The binder in this run covers a surface where helices and loops meet on a response regulatory domain-containing protein from Nitrososphaerota. One side of the patch is a helix bearing exposed hydrophobic side chains, the other is a loop with a proline in it, and charged residues line the rim. The binder is a 63-residue minibinder. Every structure and every effect on binding described here is computed, and none has been measured.

Target sequence: MVLSQRRRTNIKPRLRIIIADDNRDVTSILAGTFGLKGYEVHKTYSAEECLNKVNELDGKVDIVFVDGKIAADRAAILIIKVKRINSNIRIMALAEDENDKTRVLDYGADEFATKPISAETIVDKISAMLLTREPR

Starting binder: MRLTEKQAEKIVRDAIREAERRGIDPNDEEAIKRIMLEKYPFYNYGENRKKLERALRRVLRSR

In silico complex, binder last:
């Protein structure tokens, strides 16, 4: 019996990102941005739809990008439920300001950005989050 | 991602600072618009675009 056999690592699959924002123009622009970076993008328009998508994918999601307003009074519930499905899912939340920062991080978001957010900031923060997790 | 008027003004002022860093005339409205779109593409739609254009004119007028 070969005692040290390693499984051959397959070609790395595309990273999966779920976008959660109630505005279809915003999700389309973000999907284009993430698509150019090579992500497999799933657009959702409510906290409930986002959670349903995570379940549909059996928790095999790398990043959830959520606008704080879509999860406003239910942000903690969304973040907690996503992490319970798979604690390796990284969650980036958009905060309205620095006061919101503490709130979203207390709920368990892995990263945040304050509005207004630049394209460079989104890319940098997503790259940083991916350095701290294993591929799905 | 709806902008407030204060957030739109932040974008305009950041674009002006970027223009200054690049040696671009910070009062050149069209150049500032290009920098705004380059750095903040997610807000170039609907009411956000209108807020950005109003904020740009307001900030440039106050300089």
């Amino acid at each position: 019996m070969v005692l040290s056999q390693r499984r051959r690592t397959n070609i790395k699959p595309r990273l999966r990102i779920i976008i959660a924002d109630d505005n279809r123009d915003v999700t389309s622009i973000l999907a284009g941005t993430f698509g150019l970076k090579g992500y497999e993008v799933h657009k959702t328009y409510s906290a409930e739809e986002c959670l349903n998508k995570v379940n549909e994918l059996d928790g095999k999601v790398d990043i959830v990008f959520v606008d704080g307003k879509i999860a406003a009074d239910r942000a903690a519930i969304l973040i907690i439920k996503v992490k319970r499905i798979n604690s390796n899912i990284r969650i980036m939340a958009l905060a309205e300001d620095e006061n919101d920062k503490t709130r979203v991080l207390d709920y368990g978001a892995d990263e945040f950005a304050t509005k207004p957010i630049s394209a460079e900031t989104i890319v940098d923060k997503i790259s940083a989050m991916l350095l701290t997790r294993e591929p799905r | 991602m709806r902008l407030t008027e204060k957030q739109a003004e932040k974008i305009v002022r950041d674009a002006i600072r970027e223009a200054e860093r690049r040696g671009i005339d910070p009062n050149d409205e069209e150049a500032i618009k290009r920098i705004m779109l380059e750095k903040y593409p997610f807000y170039n739609y609907g009411e956000n675009r209108k807020k950005l254009e109003r904020a740009l004119r307001r900030v440039l007028r106050s300089r």

The binder reaches the target with its N-terminus, its first helix, and a stretch running from the end of its second helix into the following loop. Each step edits the best design so far and is compared with it.

## Step 1: positions 7, 39 and 41

The binder gets serine in place of Gln7, arginine in place of Lys39 and histidine in place of Pro41. Gln7, in the first helix, hydrogen bonds to the target's Glu96 and lies against Lys115 and Pro116. Lys39 makes a backbone-to-backbone hydrogen bond with the target's Ala119, which Pro41 also touches.

The variant is predicted to bind worse and is set aside. It has no reliable pose to inspect, but serine may be too short to reach Glu96, and losing proline may loosen the loop.

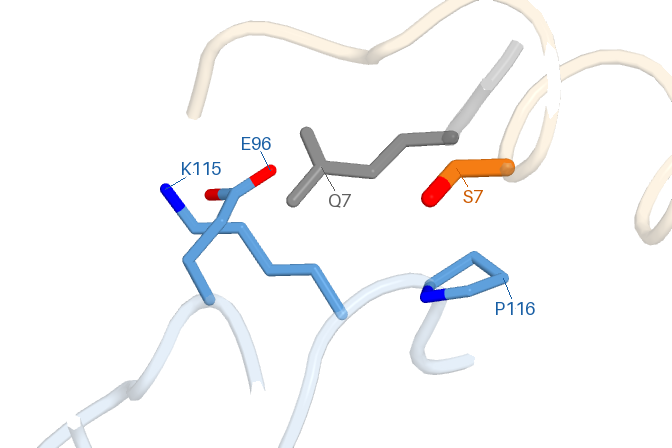
Serine in place of Gln7 near the target's Glu96, Lys115 and Pro116, with the old side chain gray, the new one orange and target residues blue. The close-ups each come from a single predicted structure, whose polar contacts are dashed; the discussion ignores those that don't recur across predictions.

## Step 2: positions 41 and 45

Both edits fall in the loop: alanine in place of Pro41 and phenylalanine in place of Tyr45. The proline rests on the target's Ala119, and the tyrosine on Asn23, Asp25 and Val26.

Next to the starting design, this variant is expected to bind worse, so it is dropped. Its placement is uncertain. A more flexible loop could be responsible, as could a ring left without its hydroxyl beside polar target residues.

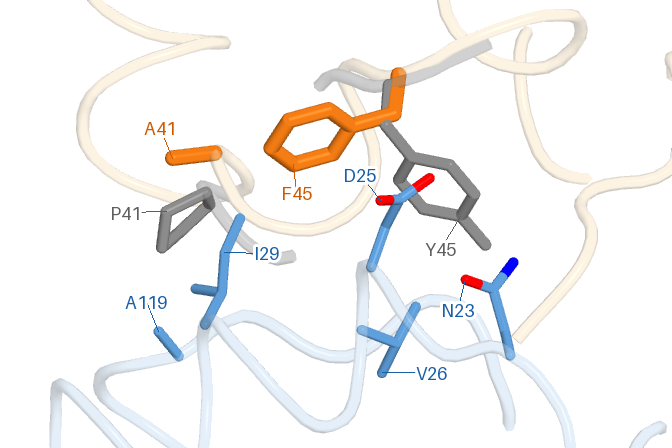
Phenylalanine in place of Tyr45 and alanine in place of Pro41, with the target's Asn23, Asp25, Val26, Ile29 and Ala119.

## Step 3: positions 2, 10 and 11

This step puts serine in place of Arg2, threonine in place of Lys10 and valine in place of Ile11. Arg2 holds its positive charge near the target's Lys69, also positive. The other two contact the target's Pro116 from the first helix.

With these edits, predicted binding improves, and all three are carried forward. Ser2 only grazes Lys69 and Lys115, while Thr10 and Val11 still meet Pro116. In the binder's loop, Pro41 gains contact with the target's Ile29, and Phe42 with Val26. Relief of charge repulsion is a plausible reason, though the edits are not tested separately.

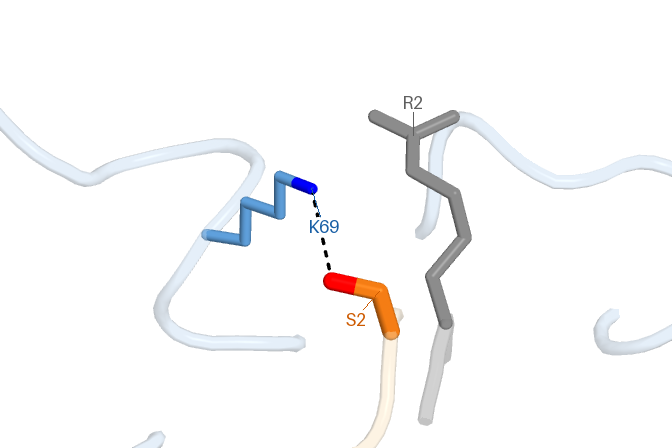
Serine in place of Arg2, with the target's Lys69.

## Step 4: positions 39 and 43

Next come serine in place of Lys39 and valine in place of Tyr43. Lys39 has its backbone bond to the target's Ala119. Tyr43 lies against the target's Pro116 and hydrogen bonds to the backbone of Ile117.

This pair is dropped, as modelled binding is weaker. No dependable pose emerges. Serine can in principle make the same backbone bond, which puts more suspicion on valine, with neither tyrosine's ring nor its hydroxyl.

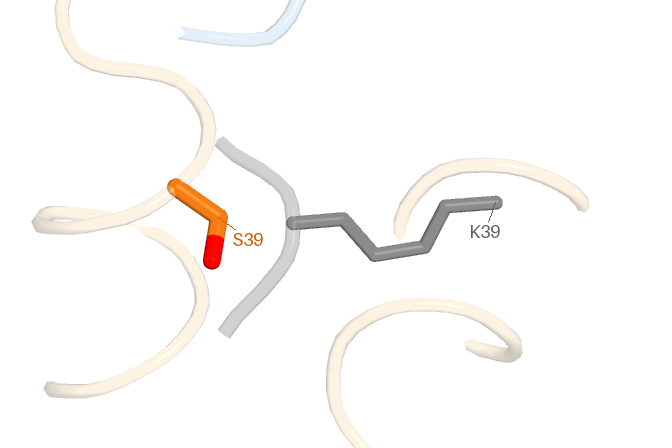
Serine in place of Lys39, with no target residue close enough to draw.

## Step 5: position 43

The only edit is isoleucine in place of Tyr43, the loop residue that touches the target's Pro116 and bonds to the Ile117 backbone.

The isoleucine variant is predicted to bind far worse, and tyrosine stays. The complex cannot be modelled with confidence, but this time the loss belongs to one edit. Hydrophobicity alone is evidently not enough. Aromatic rings stack well against proline, and a shorter, branched side chain probably cannot reproduce tyrosine's fit or polar reach.

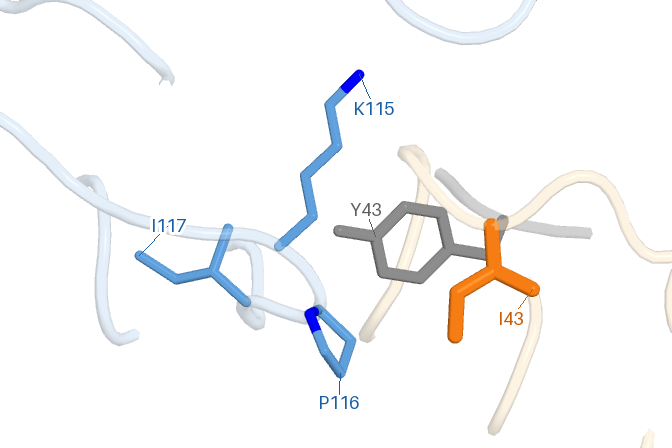
Isoleucine in place of Tyr43, with the target's Lys115, Pro116 and Ile117.

## Step 6: positions 1, 40 and 42

The edits are phenylalanine in place of Met1, methionine in place of Tyr40 and threonine in place of Phe42. On the target, Met1 touches Val26, Leu94 and Lys115, and Tyr40 covers Pro116, Ile117 and Ser118. Phe42 spans Val26, Ile29, Leu30, Ile117, Ser118, Ala119 and Ile122.

Next to the best design so far, predicted binding is far weaker, and nothing is kept. The variant finds no convincing position. Removing both loop rings may strip away too much contact surface, though the N-terminal edit could contribute.

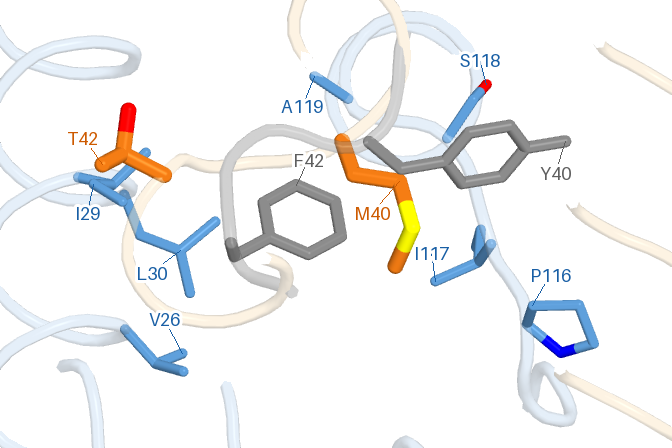
Threonine in place of Phe42 and methionine in place of Tyr40, overlaid on the earlier pose near the target's Val26, Ile29, Leu30 and Pro116 through Ala119.

## Step 7: positions 2, 39 and 40

Here the binder takes valine in place of Ser2 and glutamate in place of both Lys39 and Tyr40. Ser2 brushes the target's Lys69 and Lys115, Lys39 bonds to the Ala119 backbone, and Tyr40 lies over Pro116 through Ser118.

With these edits, binding is expected to fall sharply, so they are discarded. There is no trustworthy pose, but adjacent negative charges seem a poor match for this uncharged stretch of target, where they would shed water without finding a partner.

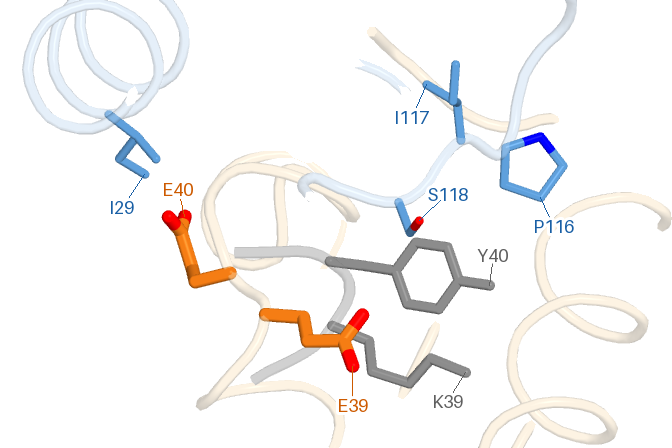
Glutamate in place of Lys39 and Tyr40, overlaid on the earlier pose with the target's Ile29, Pro116, Ile117 and Ser118.

## Step 8: position 45

This step tries valine in place of Tyr45, a loop residue that now leans on the target's Asp25.

The valine variant is a keeper, with better predicted binding. Val45 still touches Asp25, and the binder's Tyr40 loses contact with the target's Pro116, so the contacts do not explain the gain. Perhaps a compact side chain sits more easily against this helix than a large ring.

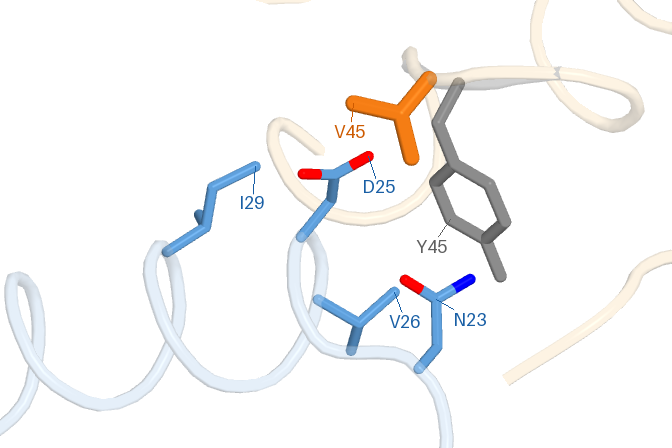
Valine in place of Tyr45, with the target's Asn23, Asp25, Val26 and Ile29.

## Step 9: positions 3, 41 and 43

The edits are tyrosine in place of Leu3, alanine in place of Pro41 and histidine in place of Tyr43. Leu3 just reaches the target's Pro116, Pro41 touches Ile29 and Ala119, and Tyr43 rests on Pro116.

The variant is predicted to bind far worse and is not kept. Its docking is unresolved. Histidine offers a ring, but a smaller, more polar one that may not stand in for tyrosine. The missing proline or the added bulk at position 3 could also matter.

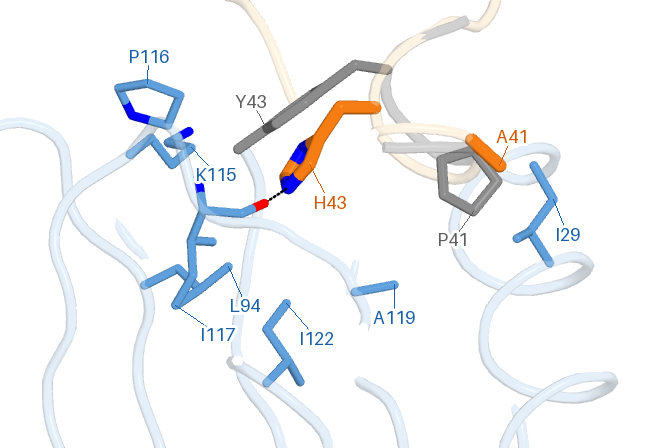
Histidine in place of Tyr43 and alanine in place of Pro41, with target residues including Ile29, Pro116, Ile117 and Ala119.

## Step 10: positions 10 and 45

The binder gets lysine in place of Thr10, restoring the original residue, and glutamine in place of Val45. Thr10 contacts the target's Pro116, and Val45 contacts Asp25.

Next to the best design so far, the variant is expected to bind about equally well, and it is not adopted. Lys10 keeps the Pro116 contact, and Gln45 touches Ile29 as well as Asp25. Elsewhere in the binder, Tyr40 regains Pro116 and Pro41 loses Ile29, while Phe42 trades Ile117 and Ser118 for Thr33. Both edited positions seem to allow some variety, unless the edits offset each other.

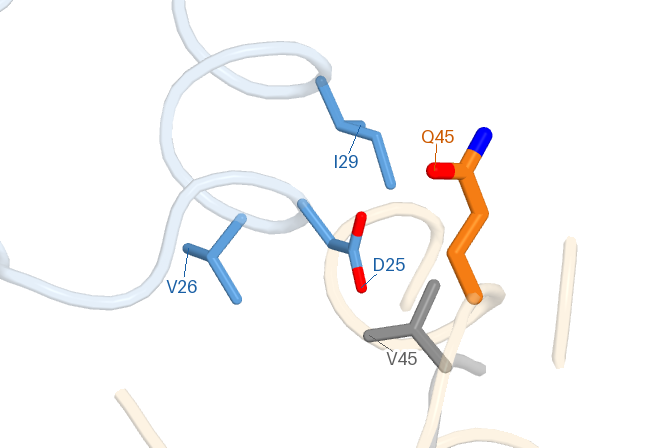
Glutamine in place of Val45, with the target's Asp25, Val26 and Ile29.

## Step 11: positions 1, 10 and 40

This step combines leucine in place of Met1, asparagine in place of Thr10 and tryptophan in place of Tyr40. Met1 bonds through its backbone to the target's Asp21 and touches Val26, Leu94 and Lys115. Thr10 meets the target's Pro116, and Tyr40 meets Ile117 and Ser118.

With these edits, modelled binding is greatly reduced, and all are dropped. The pose is too uncertain to read. Tryptophan may not fit tyrosine's space, and asparagine tends to weaken helices, but neither cause is isolated.

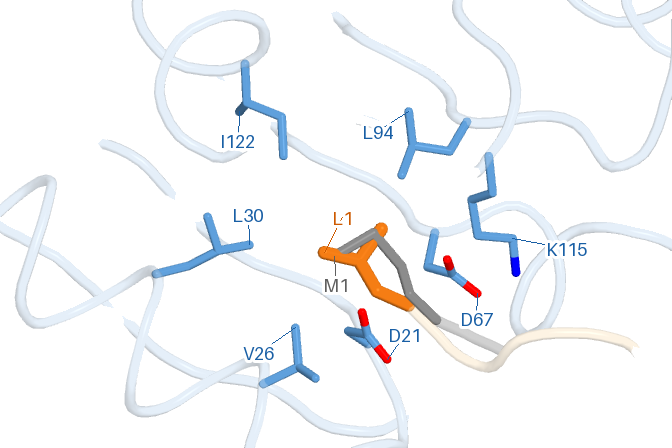
Leucine in place of Met1, with target residues including Asp21, Val26, Leu94 and Lys115.

## Step 12: positions 7 and 39

The edits are leucine in place of Gln7 and asparagine in place of Lys39. Gln7 now hydrogen bonds to the backbone of the target's Glu96 and touches Lys115 and Pro116. Lys39 retains its backbone bond with Ala119.

This pair is dropped, with far weaker predicted binding and no settled pose. Leucine's side chain cannot hydrogen bond, and asparagine might disturb the end of the second helix. Either could account for the loss.

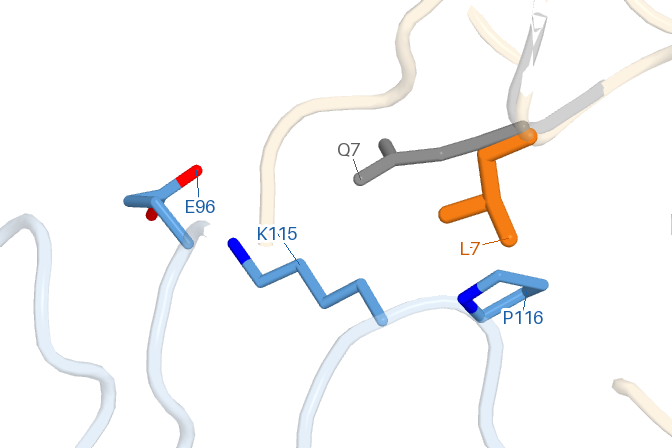
Leucine in place of Gln7, overlaid on the earlier pose with the target's Glu96, Lys115 and Pro116.

## Step 13: positions 42 and 49

Next are glutamine in place of Phe42 and lysine in place of Arg49. Phe42 sits among the target's Ile29, Leu30, Ile117, Ser118, Ala119 and Ile122. Arg49, in the third helix, has no lasting contact with the target.

The variant is predicted to bind better and becomes the best design so far. Gln42 lies against Val26, Ile29 and Leu30 and hydrogen bonds to the backbone of Ile117, while Lys49 makes no regular contact. Glutamine may suit this spot because its carbon stem can meet the hydrophobic helix while its amide reaches a backbone partner. That makes it the likelier contributor, though the pair is only tested together.

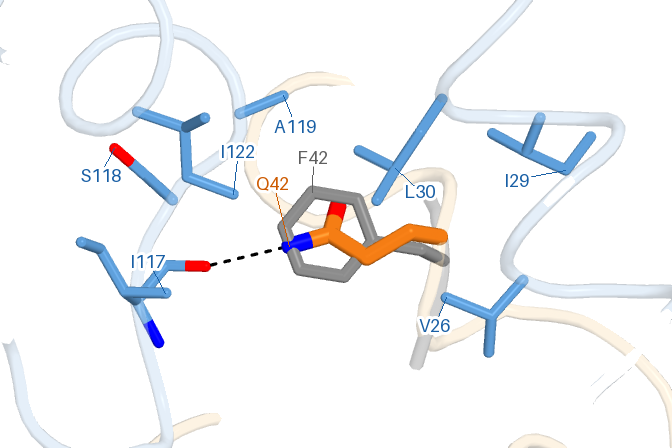
Glutamine in place of Phe42, with the target's Val26, Ile29, Leu30, Ile117, Ser118, Ala119 and Ile122.

## Step 14: position 13

The edit is glutamate in place of Arg13, a first-helix residue with no consistent target contact.

Next to the best design so far, predicted binding is about the same, and arginine stays. Glu13 does not engage the target either, which probably explains why reversing the charge matters so little.

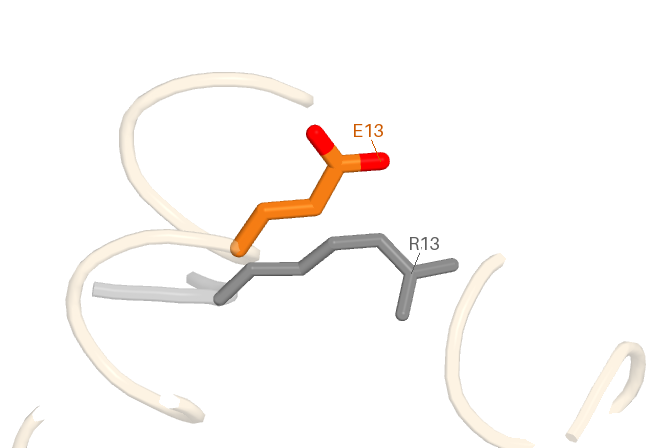
Glutamate in place of Arg13, with no target residue near enough to show.

## Step 15: positions 1 and 40

The binder takes glutamine in place of Met1 and asparagine in place of Tyr40. Met1 now rests against the target's Gly68 and Lys115, and Tyr40 against Ile117 and Ser118.

With both applied, expected binding drops steeply, and neither is kept. The variant cannot be placed reliably. Each edit swaps a largely nonpolar side chain for an amide, and asparagine is probably too small to cover what tyrosine does.

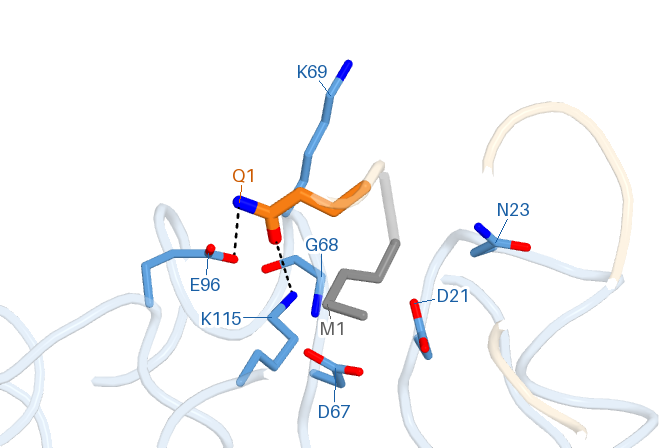
Glutamine in place of Met1, with target residues including Gly68, Lys69, Glu96 and Lys115.

## Step 16: position 5

This step tries aspartate in place of Glu5, which sits in the first helix without regularly touching the target.

The aspartate variant brings no real gain or loss in predicted binding and is not carried forward. Asp5 also stays off the interface, so shortening the side chain while keeping its charge presumably changes little.

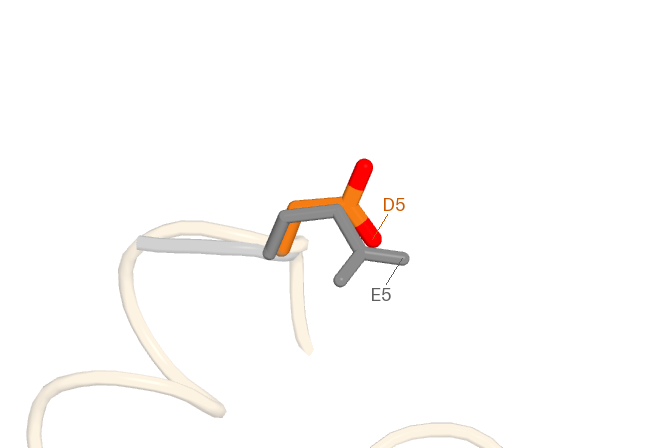
Aspartate in place of Glu5, with no target residue within drawing range.

## Step 17: positions 42, 43 and 45

The loop receives asparagine in place of Gln42, alanine in place of Tyr43 and leucine in place of Val45. Gln42 and Tyr43 both hydrogen bond to the backbone of the target's Ile117, with Gln42 also touching Val26, Ile29 and Leu30, and Tyr43 touching Pro116. Val45 meets the target's Asp25 and Ile29.

The variant is predicted to bind far worse and is discarded. No firm pose is found. Given step 5, losing Tyr43 could be enough, and the shorter asparagine may also fall short of Ile117.

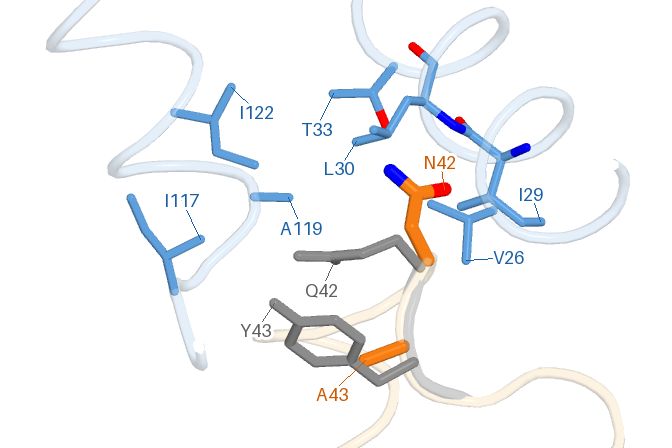
Asparagine in place of Gln42 and alanine in place of Tyr43, overlaid on the earlier pose with target residues including Val26, Ile29, Leu30 and Ile117.

## Step 18: positions 1 and 40

The edits are tryptophan in place of Met1, which touches the target's Gly68 and Lys115, and valine in place of Tyr40, which touches Ile117 and Ser118.

Next to the best design so far, modelled binding is much poorer, so both are dropped. Again the pose is unclear. Tryptophan may crowd the target's loops, or valine may leave a gap. Every edit to Met1 has come with one to Tyr40, so their roles cannot be separated.

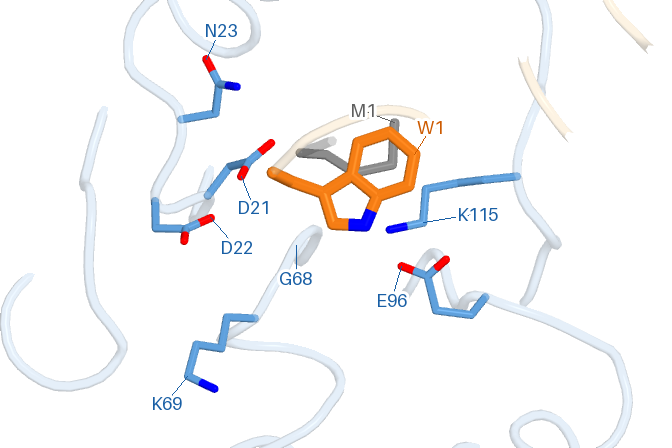
Tryptophan in place of Met1, overlaid on the earlier pose with target residues including Gly68, Lys69, Glu96 and Lys115.

## Step 19: positions 44 and 48

This step puts methionine in place of Asn44 and aspartate in place of Asn48. Asn44, in the loop, has no persistent target contact, and Asn48, in the third helix, only skims the target's Val26.

With these edits, binding is predicted to improve, and both are kept. Met44 makes no regular contact and Asp48 still only skims Val26, so the contacts offer no explanation. An indirect effect on the binder's shape is possible, since aspartate often stabilizes the start of a helix.

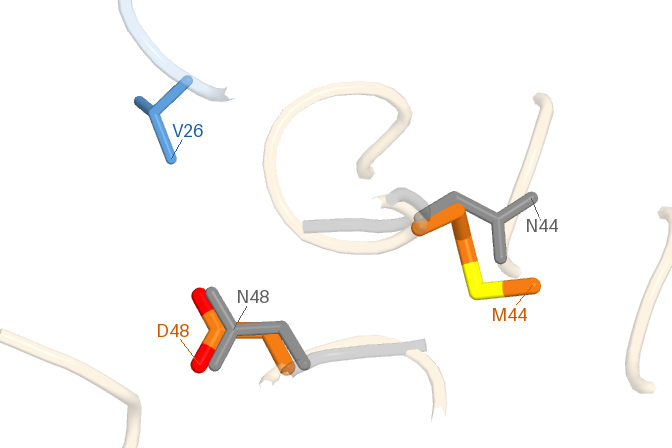
Aspartate in place of Asn48 and methionine in place of Asn44, with the target's Val26.

## What this target wants

The best design overall comes from step 19 and carries Ser2, Thr10, Val11, Gln42, Met44, Val45, Asp48 and Lys49. It is predicted to bind far better than the start, with a confidently modelled interface.

Final binder: MSLTEKQAETVVRDAIREAERRGIDPNDEEAIKRIMLEKYPQYMVGEDKKKLERALRRVLRSR

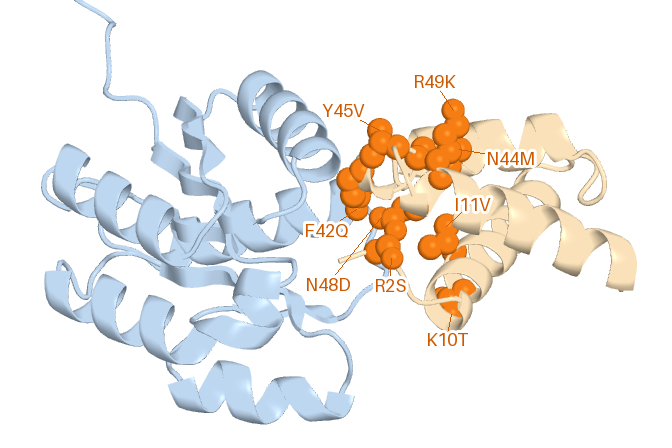
The whole final complex, with the target pale blue, the binder pale orange and side chains that differ from the start as orange spheres.

The predictions favor a binder that surrounds the target's Pro116 and follows the neighboring backbone. The binder's Gln7, Thr10, Val11 and Tyr43 all meet that proline. The clearest preference is for tyrosine at 43, where isoleucine alone causes a large predicted loss. The binder's Tyr40 covers Ile117 and Ser118, Pro41 touches Ile29 and Ala119, and the backbone of Lys39 bonds to Ala119. These three look worth keeping, as do Gln7 and Met1, which ends up against the target's Gly68 and Lys69. Every variant replacing any of them is predicted to bind worse, though always with other edits present.

Against the target's Val26, Ile29 and Leu30, the favored design uses glutamine at 42, long enough to touch the helix and bond to the Ile117 backbone. At 45, beside the target's Asp25 and Ile29, compact valine is preferred to tyrosine, and glutamine appears tolerable. A small, neutral residue at 2 avoids placing a positive charge beside the target's Lys69, while positions 5 and 13 seem indifferent to the edits tried. Above all, the predictions argue against giving up the binder's tyrosine at 43 and, less certainly, the tyrosine and proline at 40 and 41.